Researcher: The site mixes exposed hydrophobic side chains with charges, hydroxyls and open loop backbone, so a binder has to cover greasy surface without leaving polar groups stranded. The target is an AAA domain-containing protein from Helicobacter pylori, and the binder is a 63-residue minibinder.

Target sequence: MDNKPLAWIDVKESKEKRNADGSYYRESEITAIKECLDLFMKDEPDFTFGVITFFSEQKRLLEQALKGYANLEIGTVDSFQGKEFDVVFLSSVRTRHTEGFGFLKISSCLCVALSRQKRALIVAGDREKFDTPESKDKVSGLFEFLQSCKKEGKIL

Starting binder: MIKILEGTTFNGDKLEIILVDNRFYLILDDEVDPMDEEDYKNLMRYIKRGGVKSYKIIYEILQ

Co-folded model of the target and the binder:
Amino acid sequence: MDNKPLAWIDVKESKEKRNADGSYYRESEITAIKECLDLFMKDEPDFTFGVITFFSEQKRLLEQALKGYANLEIGTVDSFQGKEFDVVFLSSVRTRHTEGFGFLKISSCLCVALSRQKRALIVAGDREKFDTPESKDKVSGLFEFLQSCKKEGKIL
Amino acid sequence: MIKILEGTTFNGDKLEIILVDNRFYLILDDEVDPMDEEDYKNLMRYIKRGGVKSYKIIYEILQ
């Protein structure tokens, strides 16, 4: 088993939103990721970084917020297949305030999202959405990652 | 309504993609979610690259 650093940034505020065409986004996760990324880049300026999300609107907002950052790639899960980075952030977007998991239930997609890191994986999301019997059943990869953060990593 | 694709995920869930009034929808078992065009294109690319157990394209949308 890998002993790579694991963390979950618990973003407790606000429900996810949809743009006019239905793509989900959650600005508070972007703020949380930016703060953590800034600290990492200060300490490890030569590391490569990836920021992954599931939704095109969240990707767009991440690109705007993180414009000009060096050694950083941002994208949806489909664009990260076959790529690896020293530190990866995942923006999960879905919250306790809406039912279901939708796209996150496609297990192969989730597997890619949780395996692109060489050194560290940090998930930003609503902890209460992913720490339930339903999440264990429907999106087990994120549920198990959260449990690993509790046992072997950090909840921030 | 135009049914674009049906398929099965590796977990055995049924997957459908439909177009209704110029809006794309993902149907995954009992969950229905709208998708913007970019989300639809990204999902189609992922599916065609082997991201699901099986799929059948019912209608192709030309770019």

Modeller: Every structure and outcome here is computed, and none is measured. Substitutions are always in the binder, and each step is compared with the working design, the best so far.

Researcher: What happens with aspartate 39 to serine and asparagine 42 to aspartate?

Modeller: Predicted binding is weaker. In the starting helix, Asp39 hydrogen-bonds to the target's Ser23 and Ser56, and Asn42 rests against its Asp78. Serine may be too short, and a new carboxylate could repel Asp78, but the variant cannot be placed reliably, so both are inferences.

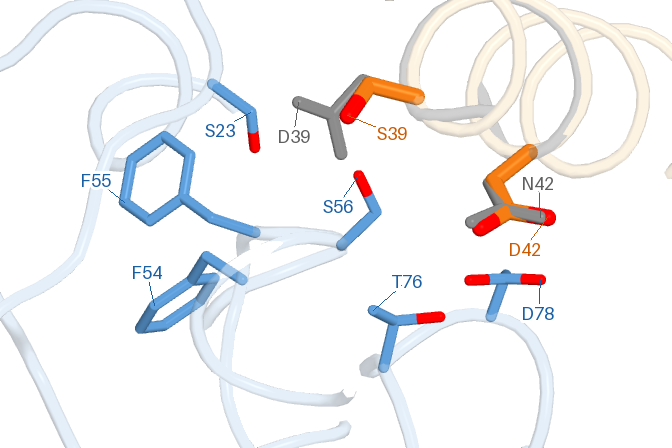
Aspartate 39 to serine and asparagine 42 to aspartate, laid onto the earlier pose near target Ser23, Ser56 and Asp78, with old side chains gray, new ones orange and target residues blue. Here and below, any dashes link polar atoms that lie close in one sampled model; only those that persist from model to model count as bonds in the text.

Researcher: And isoleucine 27 to lysine with tyrosine 46 to phenylalanine?

Modeller: Predicted affinity increases greatly, and both enter the working design. Strand position 27 has no lasting target contact either way. In the helix, Phe46 gives up tyrosine's hydrogen bonds to target Ser108 and Cys109, but still lies against them and Asp78, and adds Gln81. Binder Leu15 and Met35 also reach target Ile106 and Phe103, respectively. The ring may sit better without a hydroxyl, though neither substitution is isolated.

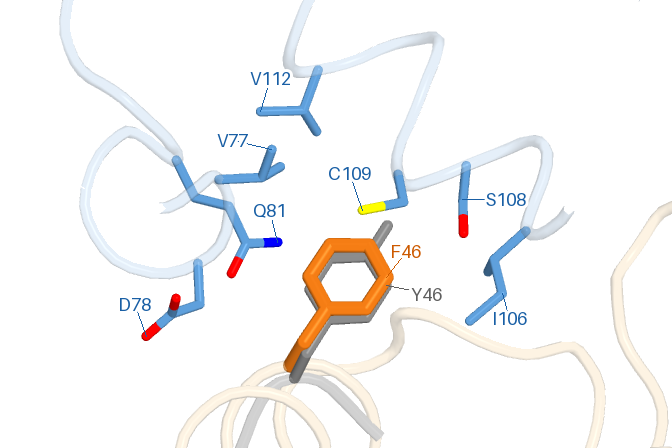
Tyrosine 46 to phenylalanine, near target Asp78, Gln81, Ser108 and Cys109.

Researcher: What about aspartate 33 to alanine and proline 34 to valine?

Modeller: The pair is computed to be strongly unfavorable. On the fourth strand, Asp33 has a hydrogen bond to target Tyr24 and a salt bridge to Arg94, whereas alanine only grazes target Gly102. Valine keeps proline's contacts with target Arg18 and Gly22, so the lost polar bonds are the more visible cost.

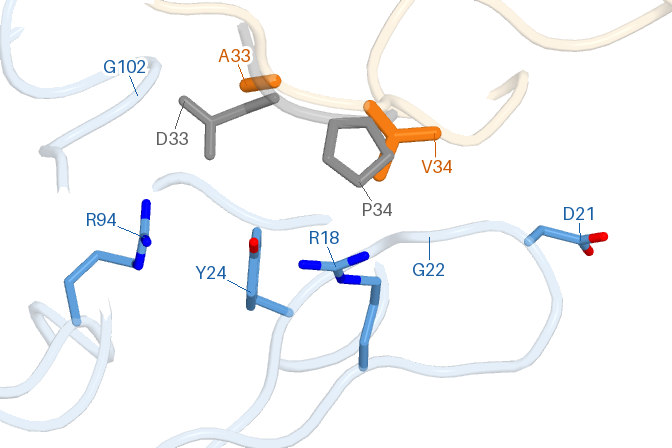
Aspartate 33 to alanine and proline 34 to valine, near target Arg18, Tyr24 and Arg94.

Researcher: Suppose we take tyrosine 25 to phenylalanine and aspartate 33 to asparagine.

Modeller: That outperforms the working design in silico, and both carry forward. Strand position 25 stays off the target. Asn33 trades aspartate's bonds for a neutral hydrogen bond to target Arg94 and contact with Gly102, while binder Pro34 gains target Tyr24. A charge at 33 thus appears dispensable, although the credit may be shared.

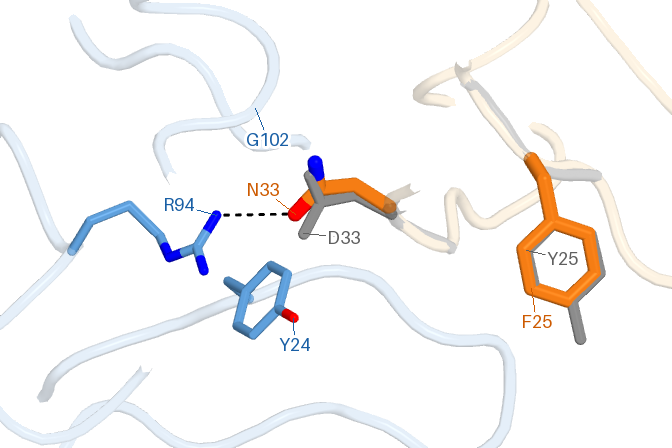
Tyrosine 25 to phenylalanine and aspartate 33 to asparagine, with target Tyr24, Arg94 and Gly102.

Researcher: How about lysine 27 to isoleucine and phenylalanine 46 to tyrosine?

Modeller: Predicted binding is much weaker. Position 27 still makes no steady contact. Tyr46 recovers its hydrogen bonds to target Ser108 and Cys109 but leaves Asp78 and Gln81, and binder Asn11 loses a hydrogen bond to target Ser107. This reversal supports the earlier pair without separating its members.

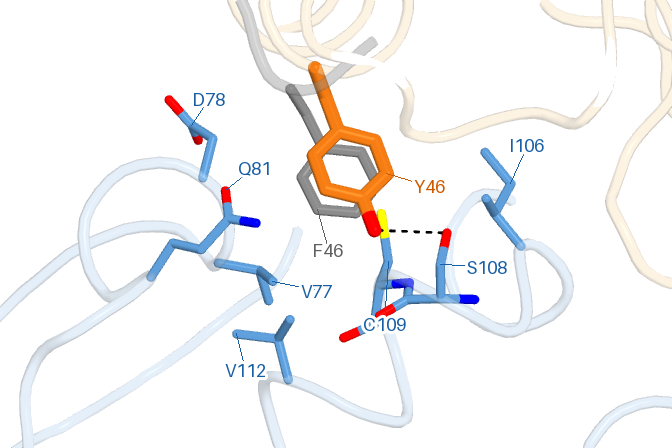
Phenylalanine 46 to tyrosine, beside target Asp78, Gln81, Ser108 and Cys109.

Researcher: What of leucine 28 to tyrosine with glutamate 31 to methionine?

Modeller: Predicted affinity decreases sharply. These strand residues meet a target loop: Leu28 sits against its Lys105 and Ile106, and Glu31 hydrogen-bonds to the backbone of its Phe101 and Gly102. Methionine is a poor hydrogen-bond acceptor and tyrosine may crowd the loop, but no dependable pose emerges to confirm either.

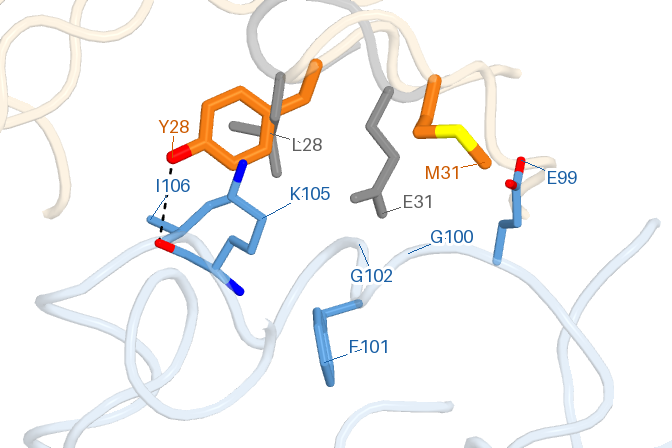
Leucine 28 to tyrosine and glutamate 31 to methionine, near target Phe101, Gly102, Lys105 and Ile106.

Researcher: And methionine 35 to tyrosine plus leucine 43 to tyrosine?

Modeller: The variant underperforms badly in silico. Met35 in a loop and Leu43 in the helix both cover target Phe103. Two rigid, hydroxyl-bearing rings may not fit where aliphatic chains do, though the variant's placement is too uncertain to tell.

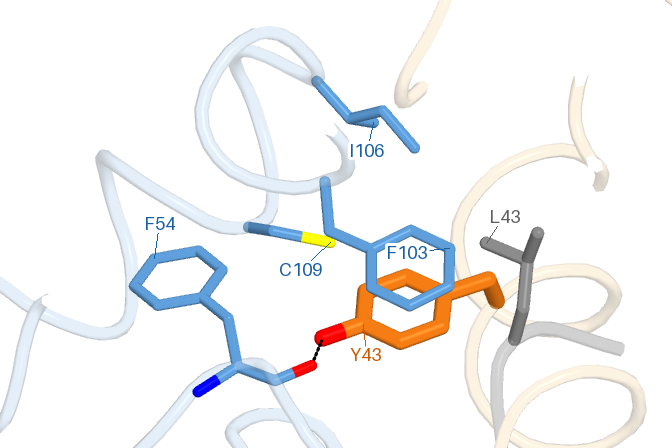
Leucine 43 to tyrosine, near target Phe54, Phe103 and Ile106.

Researcher: What comes of aspartate 13 to tyrosine and leucine 15 to isoleucine?

Modeller: Predicted binding is stronger, and the working design takes both. On the second strand, Asp13 only brushes target Lys105, while Tyr13 lies against it, as rings often do along a lysine chain. Ile15 has less contact with target Ile106 than leucine, but binder Thr9 now reaches that residue. Binder Asn11 gains hydrogen bonds to target Lys105 and Ser107, so the benefit may be partly indirect.

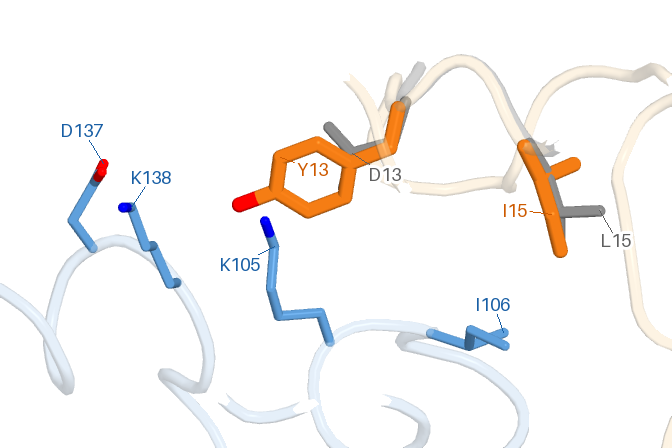
Aspartate 13 to tyrosine and leucine 15 to isoleucine, beside target Lys105 and Ile106.

Researcher: Take asparagine 42 to leucine with glycine 51 to leucine.

Modeller: Together they are computed to be very unfavorable. Asn42 hydrogen-bonds to target Thr76 and touches Asp78, while leucine offers only nonpolar contact with Thr76 and Phe103. In the loop after the helix, Leu51 keeps glycine's backbone bond to target Ser108 and adds side-chain contact. Binder Phe10 loses that serine, so the added bulk may displace it.

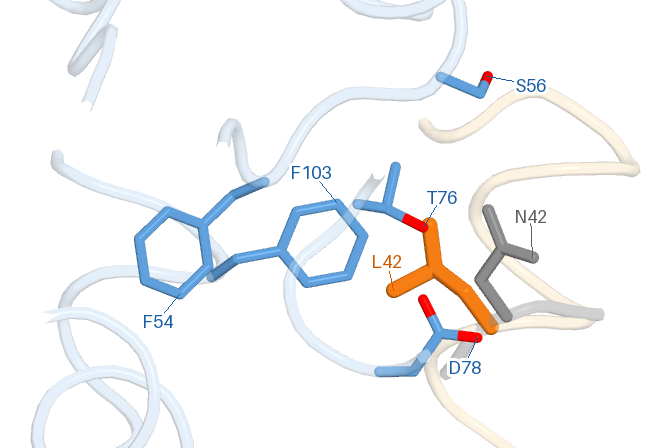
Asparagine 42 to leucine, near target Thr76, Asp78 and Phe103.

Researcher: And leucine 26 to proline with glutamate 31 to alanine?

Modeller: Predicted affinity decreases. Pro26 still touches target Phe103 as leucine does, though proline generally suits strands poorly. Alanine forfeits Glu31's bonds to the target loop backbone and the salt bridge it now makes with target Lys105. The binder shifts, and either substitution could be responsible.

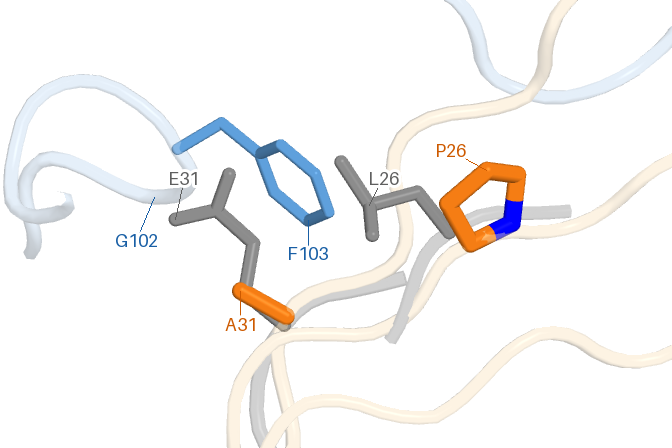
Leucine 26 to proline and glutamate 31 to alanine, with the old binder laid onto the new pose near target Gly102 and Phe103.

Researcher: What about aspartate 39 to glutamine and phenylalanine 46 to glutamate?

Modeller: Predicted binding is far weaker. Gln39 keeps a hydrogen bond to target Ser56 and finds the Phe54 backbone, but loses aspartate's contacts with Ser23 and Phe103. Glu46 merely skims target Gln81 and Ser108, leaving the ring's space poorly filled, and its charge probably suits nearby target Asp78 badly.

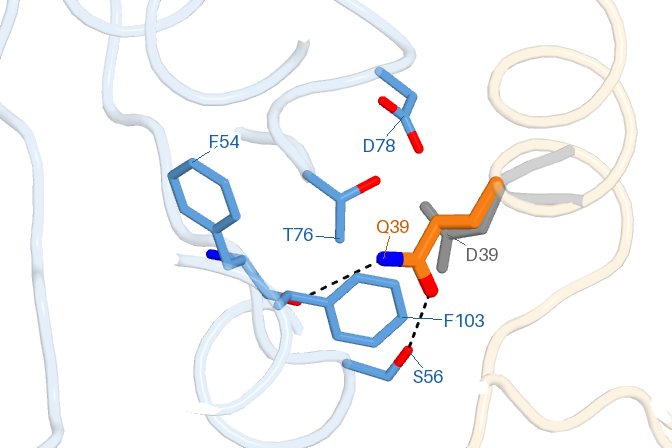
Aspartate 39 to glutamine, with the old binder laid onto the new pose near target Phe54, Ser56 and Phe103.

Researcher: How do tyrosine 13 to lysine and asparagine 42 to tyrosine fare?

Modeller: They underperform in silico. Lys13 drops the ring's contact with target Lys105, plausibly through charge repulsion, and binder Asn11 loses bonds nearby. Tyr42 replaces the hydrogen bond to target Thr76 with one to the Phe54 backbone and spreads over Phe54 and Phe103, but that broader contact does not rescue the pair.

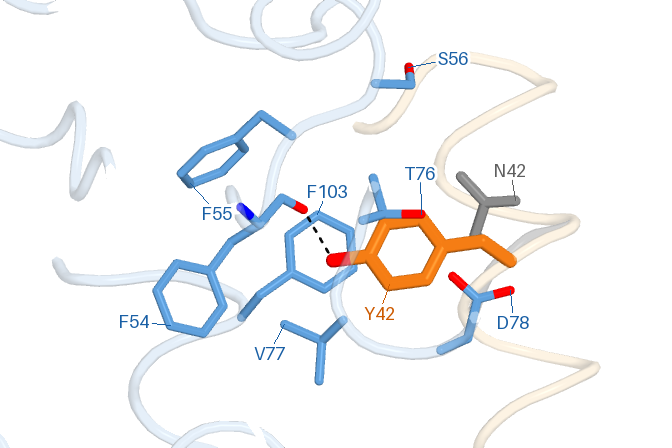
Asparagine 42 to tyrosine, among target Phe54, Thr76, Asp78 and Phe103.

Researcher: And leucine 28 to phenylalanine with glutamate 31 to lysine?

Modeller: Predicted affinity falls steeply, and the binder has no convincing placement. Presumably lysine faces a like charge at target Lys105 and cannot accept Glu31's backbone hydrogen bonds. The ring may also be too large for leucine's spot by target Ile106.

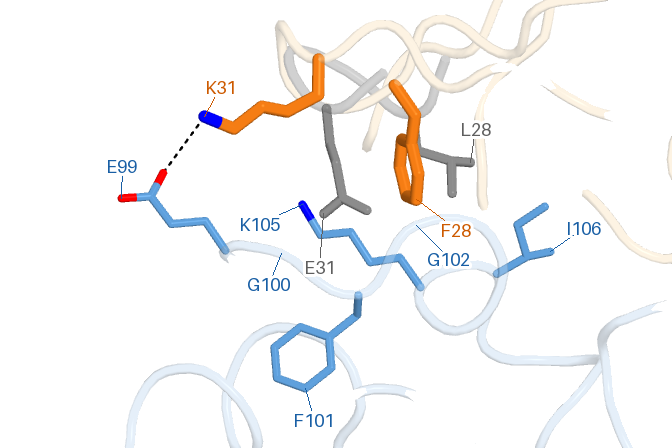
Leucine 28 to phenylalanine and glutamate 31 to lysine, near target Phe101, Gly102, Lys105 and Ile106.

Researcher: Consider tyrosine 13 to phenylalanine and leucine 28 to glutamate.

Modeller: That is computed to be highly unfavorable. Phe13 moves from target Lys105 to Lys138. Glu28 gains a salt bridge to Lys105 but gives up leucine's contact with target Ile106, and binder Asn11 loses backbone bonds. The new ion pair seems not to repay these losses.

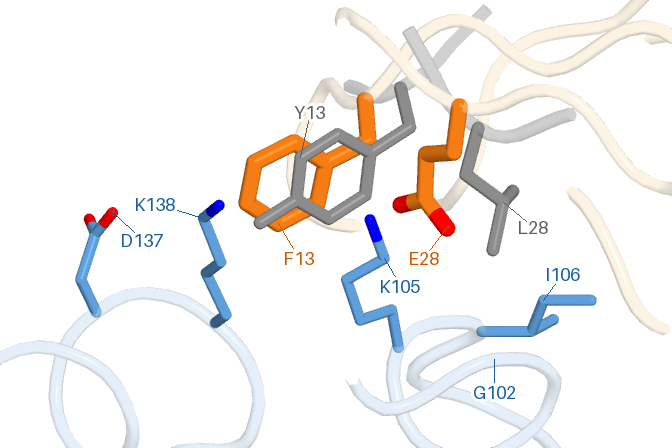
Tyrosine 13 to phenylalanine and leucine 28 to glutamate, near target Lys105, Ile106 and Lys138.

Researcher: What follows from aspartate 36 to glycine and glutamate 38 to tyrosine?

Modeller: Predicted binding is much weaker. Asp36, just before the helix, hydrogen-bonds to target Asn19 and Ser56. Glycine loses those bonds, although it also removes a like charge near target Glu57. Tyr38 hardly reaches target Ser56 and lacks glutamate's salt bridge to Lys59. This polar patch apparently needs polar partners.

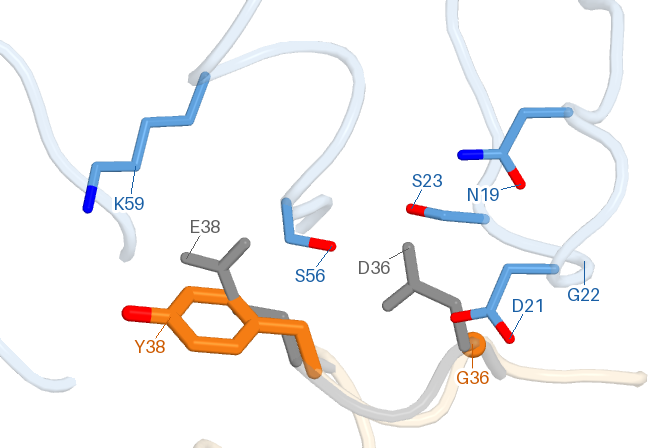
Aspartate 36 to glycine and glutamate 38 to tyrosine, near target Asn19, Ser56 and Lys59.

Researcher: And tyrosine 13 to glutamate with proline 34 to asparagine?

Modeller: These underperform by a wide margin in silico. Despite its complementary charge, Glu13 makes only glancing contact with target Lys105, and binder Thr9 and Asn11 lose contacts. Asn34 hydrogen-bonds to target Arg18 but loses proline's contact with Tyr24. At both positions a ring may simply fit better.

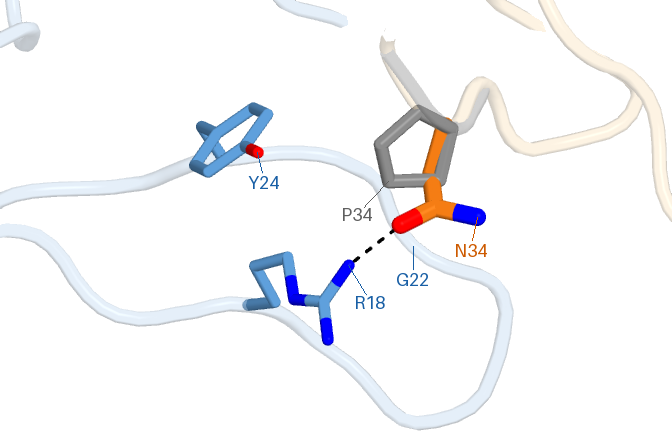
Proline 34 to asparagine, beside target Arg18, Gly22 and Tyr24.

Researcher: What about glutamate 31 to aspartate and phenylalanine 46 to tyrosine?

Modeller: Predicted affinity decreases markedly. Asp31 retains all of glutamate's contacts. Tyr46 again bonds to target Ser108 and Cys109 and leaves Gln81, while binder Asn11 loses backbone bonds with target Ser107. The hydroxyl may disturb that neighboring network, though a cost from the shorter acid cannot be excluded.

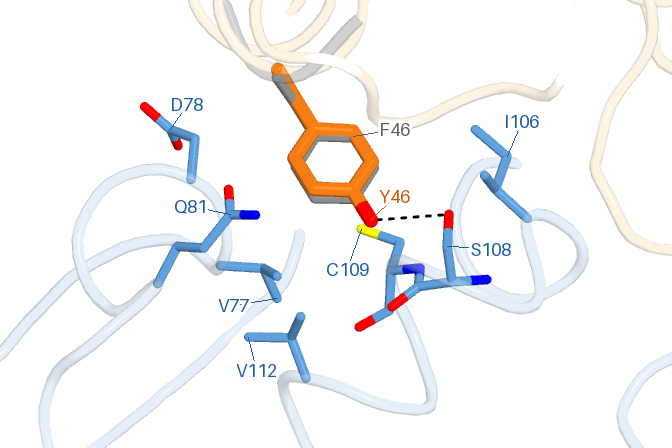
Phenylalanine 46 to tyrosine, near target Gln81, Ser108 and Cys109.

Researcher: And asparagine 11 to lysine with phenylalanine 46 to tyrosine?

Modeller: The combination is computed to be strongly unfavorable. Asn11, in the first loop, bonds to the backbone of target Lys105 and to both backbone and side chain of Ser107. Lysine abandons these for the backbone of target Asp137, probably because it cannot both donate and accept as an amide does. Tyr46 repeats its trade of target Gln81 for hydrogen bonds, so the blame is unresolved.

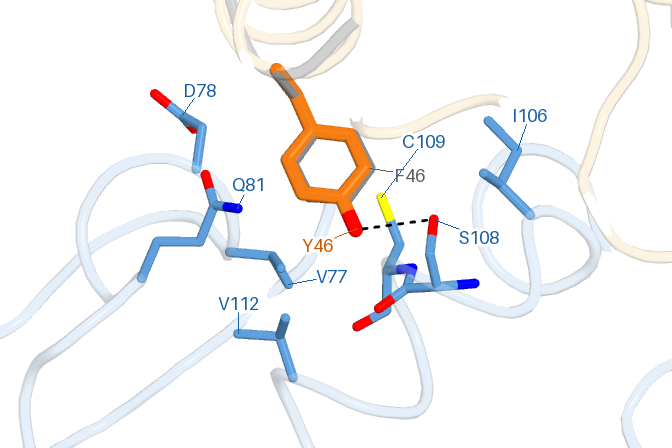
Phenylalanine 46 to tyrosine, with target Asp78, Gln81, Ser108 and Cys109.

Researcher: What happens with threonine 9 to histidine and phenylalanine 10 to valine?

Modeller: Predicted binding is far weaker. On the first strand, His9 keeps threonine's contact with target Ile106 and adds hydrogen bonds to Ser107, but binder Asn11 loses backbone bonds there, suggesting competition. Val10 lacks the ring's contact with target Ser108 and scarcely meets Ser107.

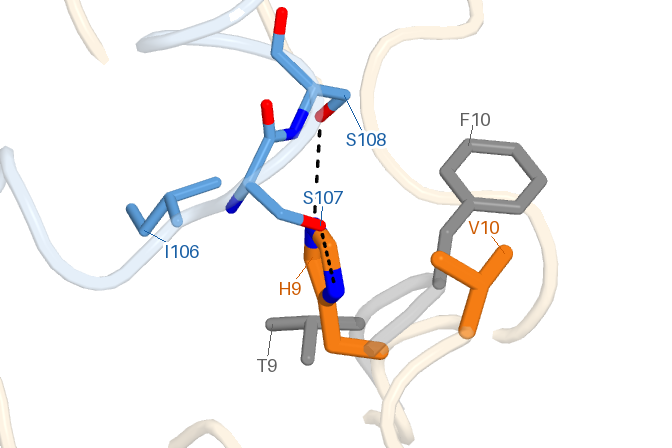
Threonine 9 to histidine and phenylalanine 10 to valine, beside target Ile106, Ser107 and Ser108.

Researcher: Which design comes out best overall?

Modeller: The one carrying Tyr13, Ile15, Phe25, Lys27, Asn33 and Phe46. Its predicted binding is much stronger than the starting binder's, and its modelled interface is confident.

Final binder: MIKILEGTTFNGYKIEIILVDNRFFLKLDDEVNPMDEEDYKNLMRFIKRGGVKSYKIIYEILQ

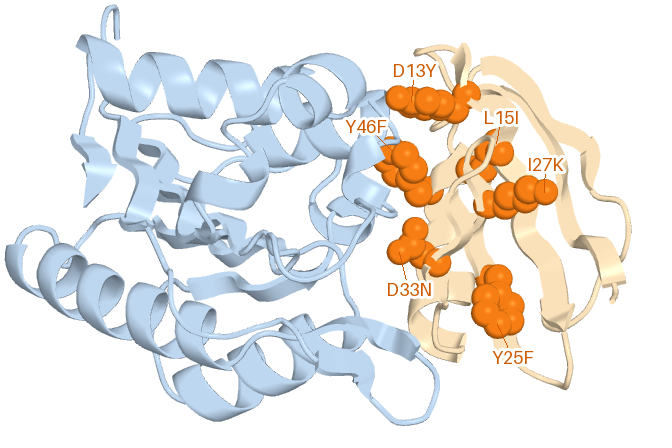
The whole final complex, with the target pale blue, the binder pale orange and side chains that differ from the start as orange spheres.

Researcher: So what does this target want from a binder?

Modeller: Since substitutions come in pairs, single-position preferences are inferences. The predictions favor aliphatic chains at binder positions 26, 35 and 43 around target Phe103, and leucine at 28 against target Ile106. They favor phenylalanine at 10 and 46 around target Ser108, tyrosine at 13 along target Lys105, and proline at 34 by target Tyr24.

Among polar groups, they favor an amide at binder position 11 for target Ser107, and an acid at 31 for the target loop backbone and Lys105. Binder Asn33 and Asn42 suit target Arg94 and Thr76, respectively, while binder Asp36, Glu38 and Asp39 serve the patch around target Ser56.

The predictions argue against added bulk at binder positions 28, 35, 43 and 51, a hydroxyl or charge at 46, and stripping the acidic anchors. Above all, they disfavor gaining a hydrogen bond or salt bridge at the expense of close packing or the network around binder Asn11.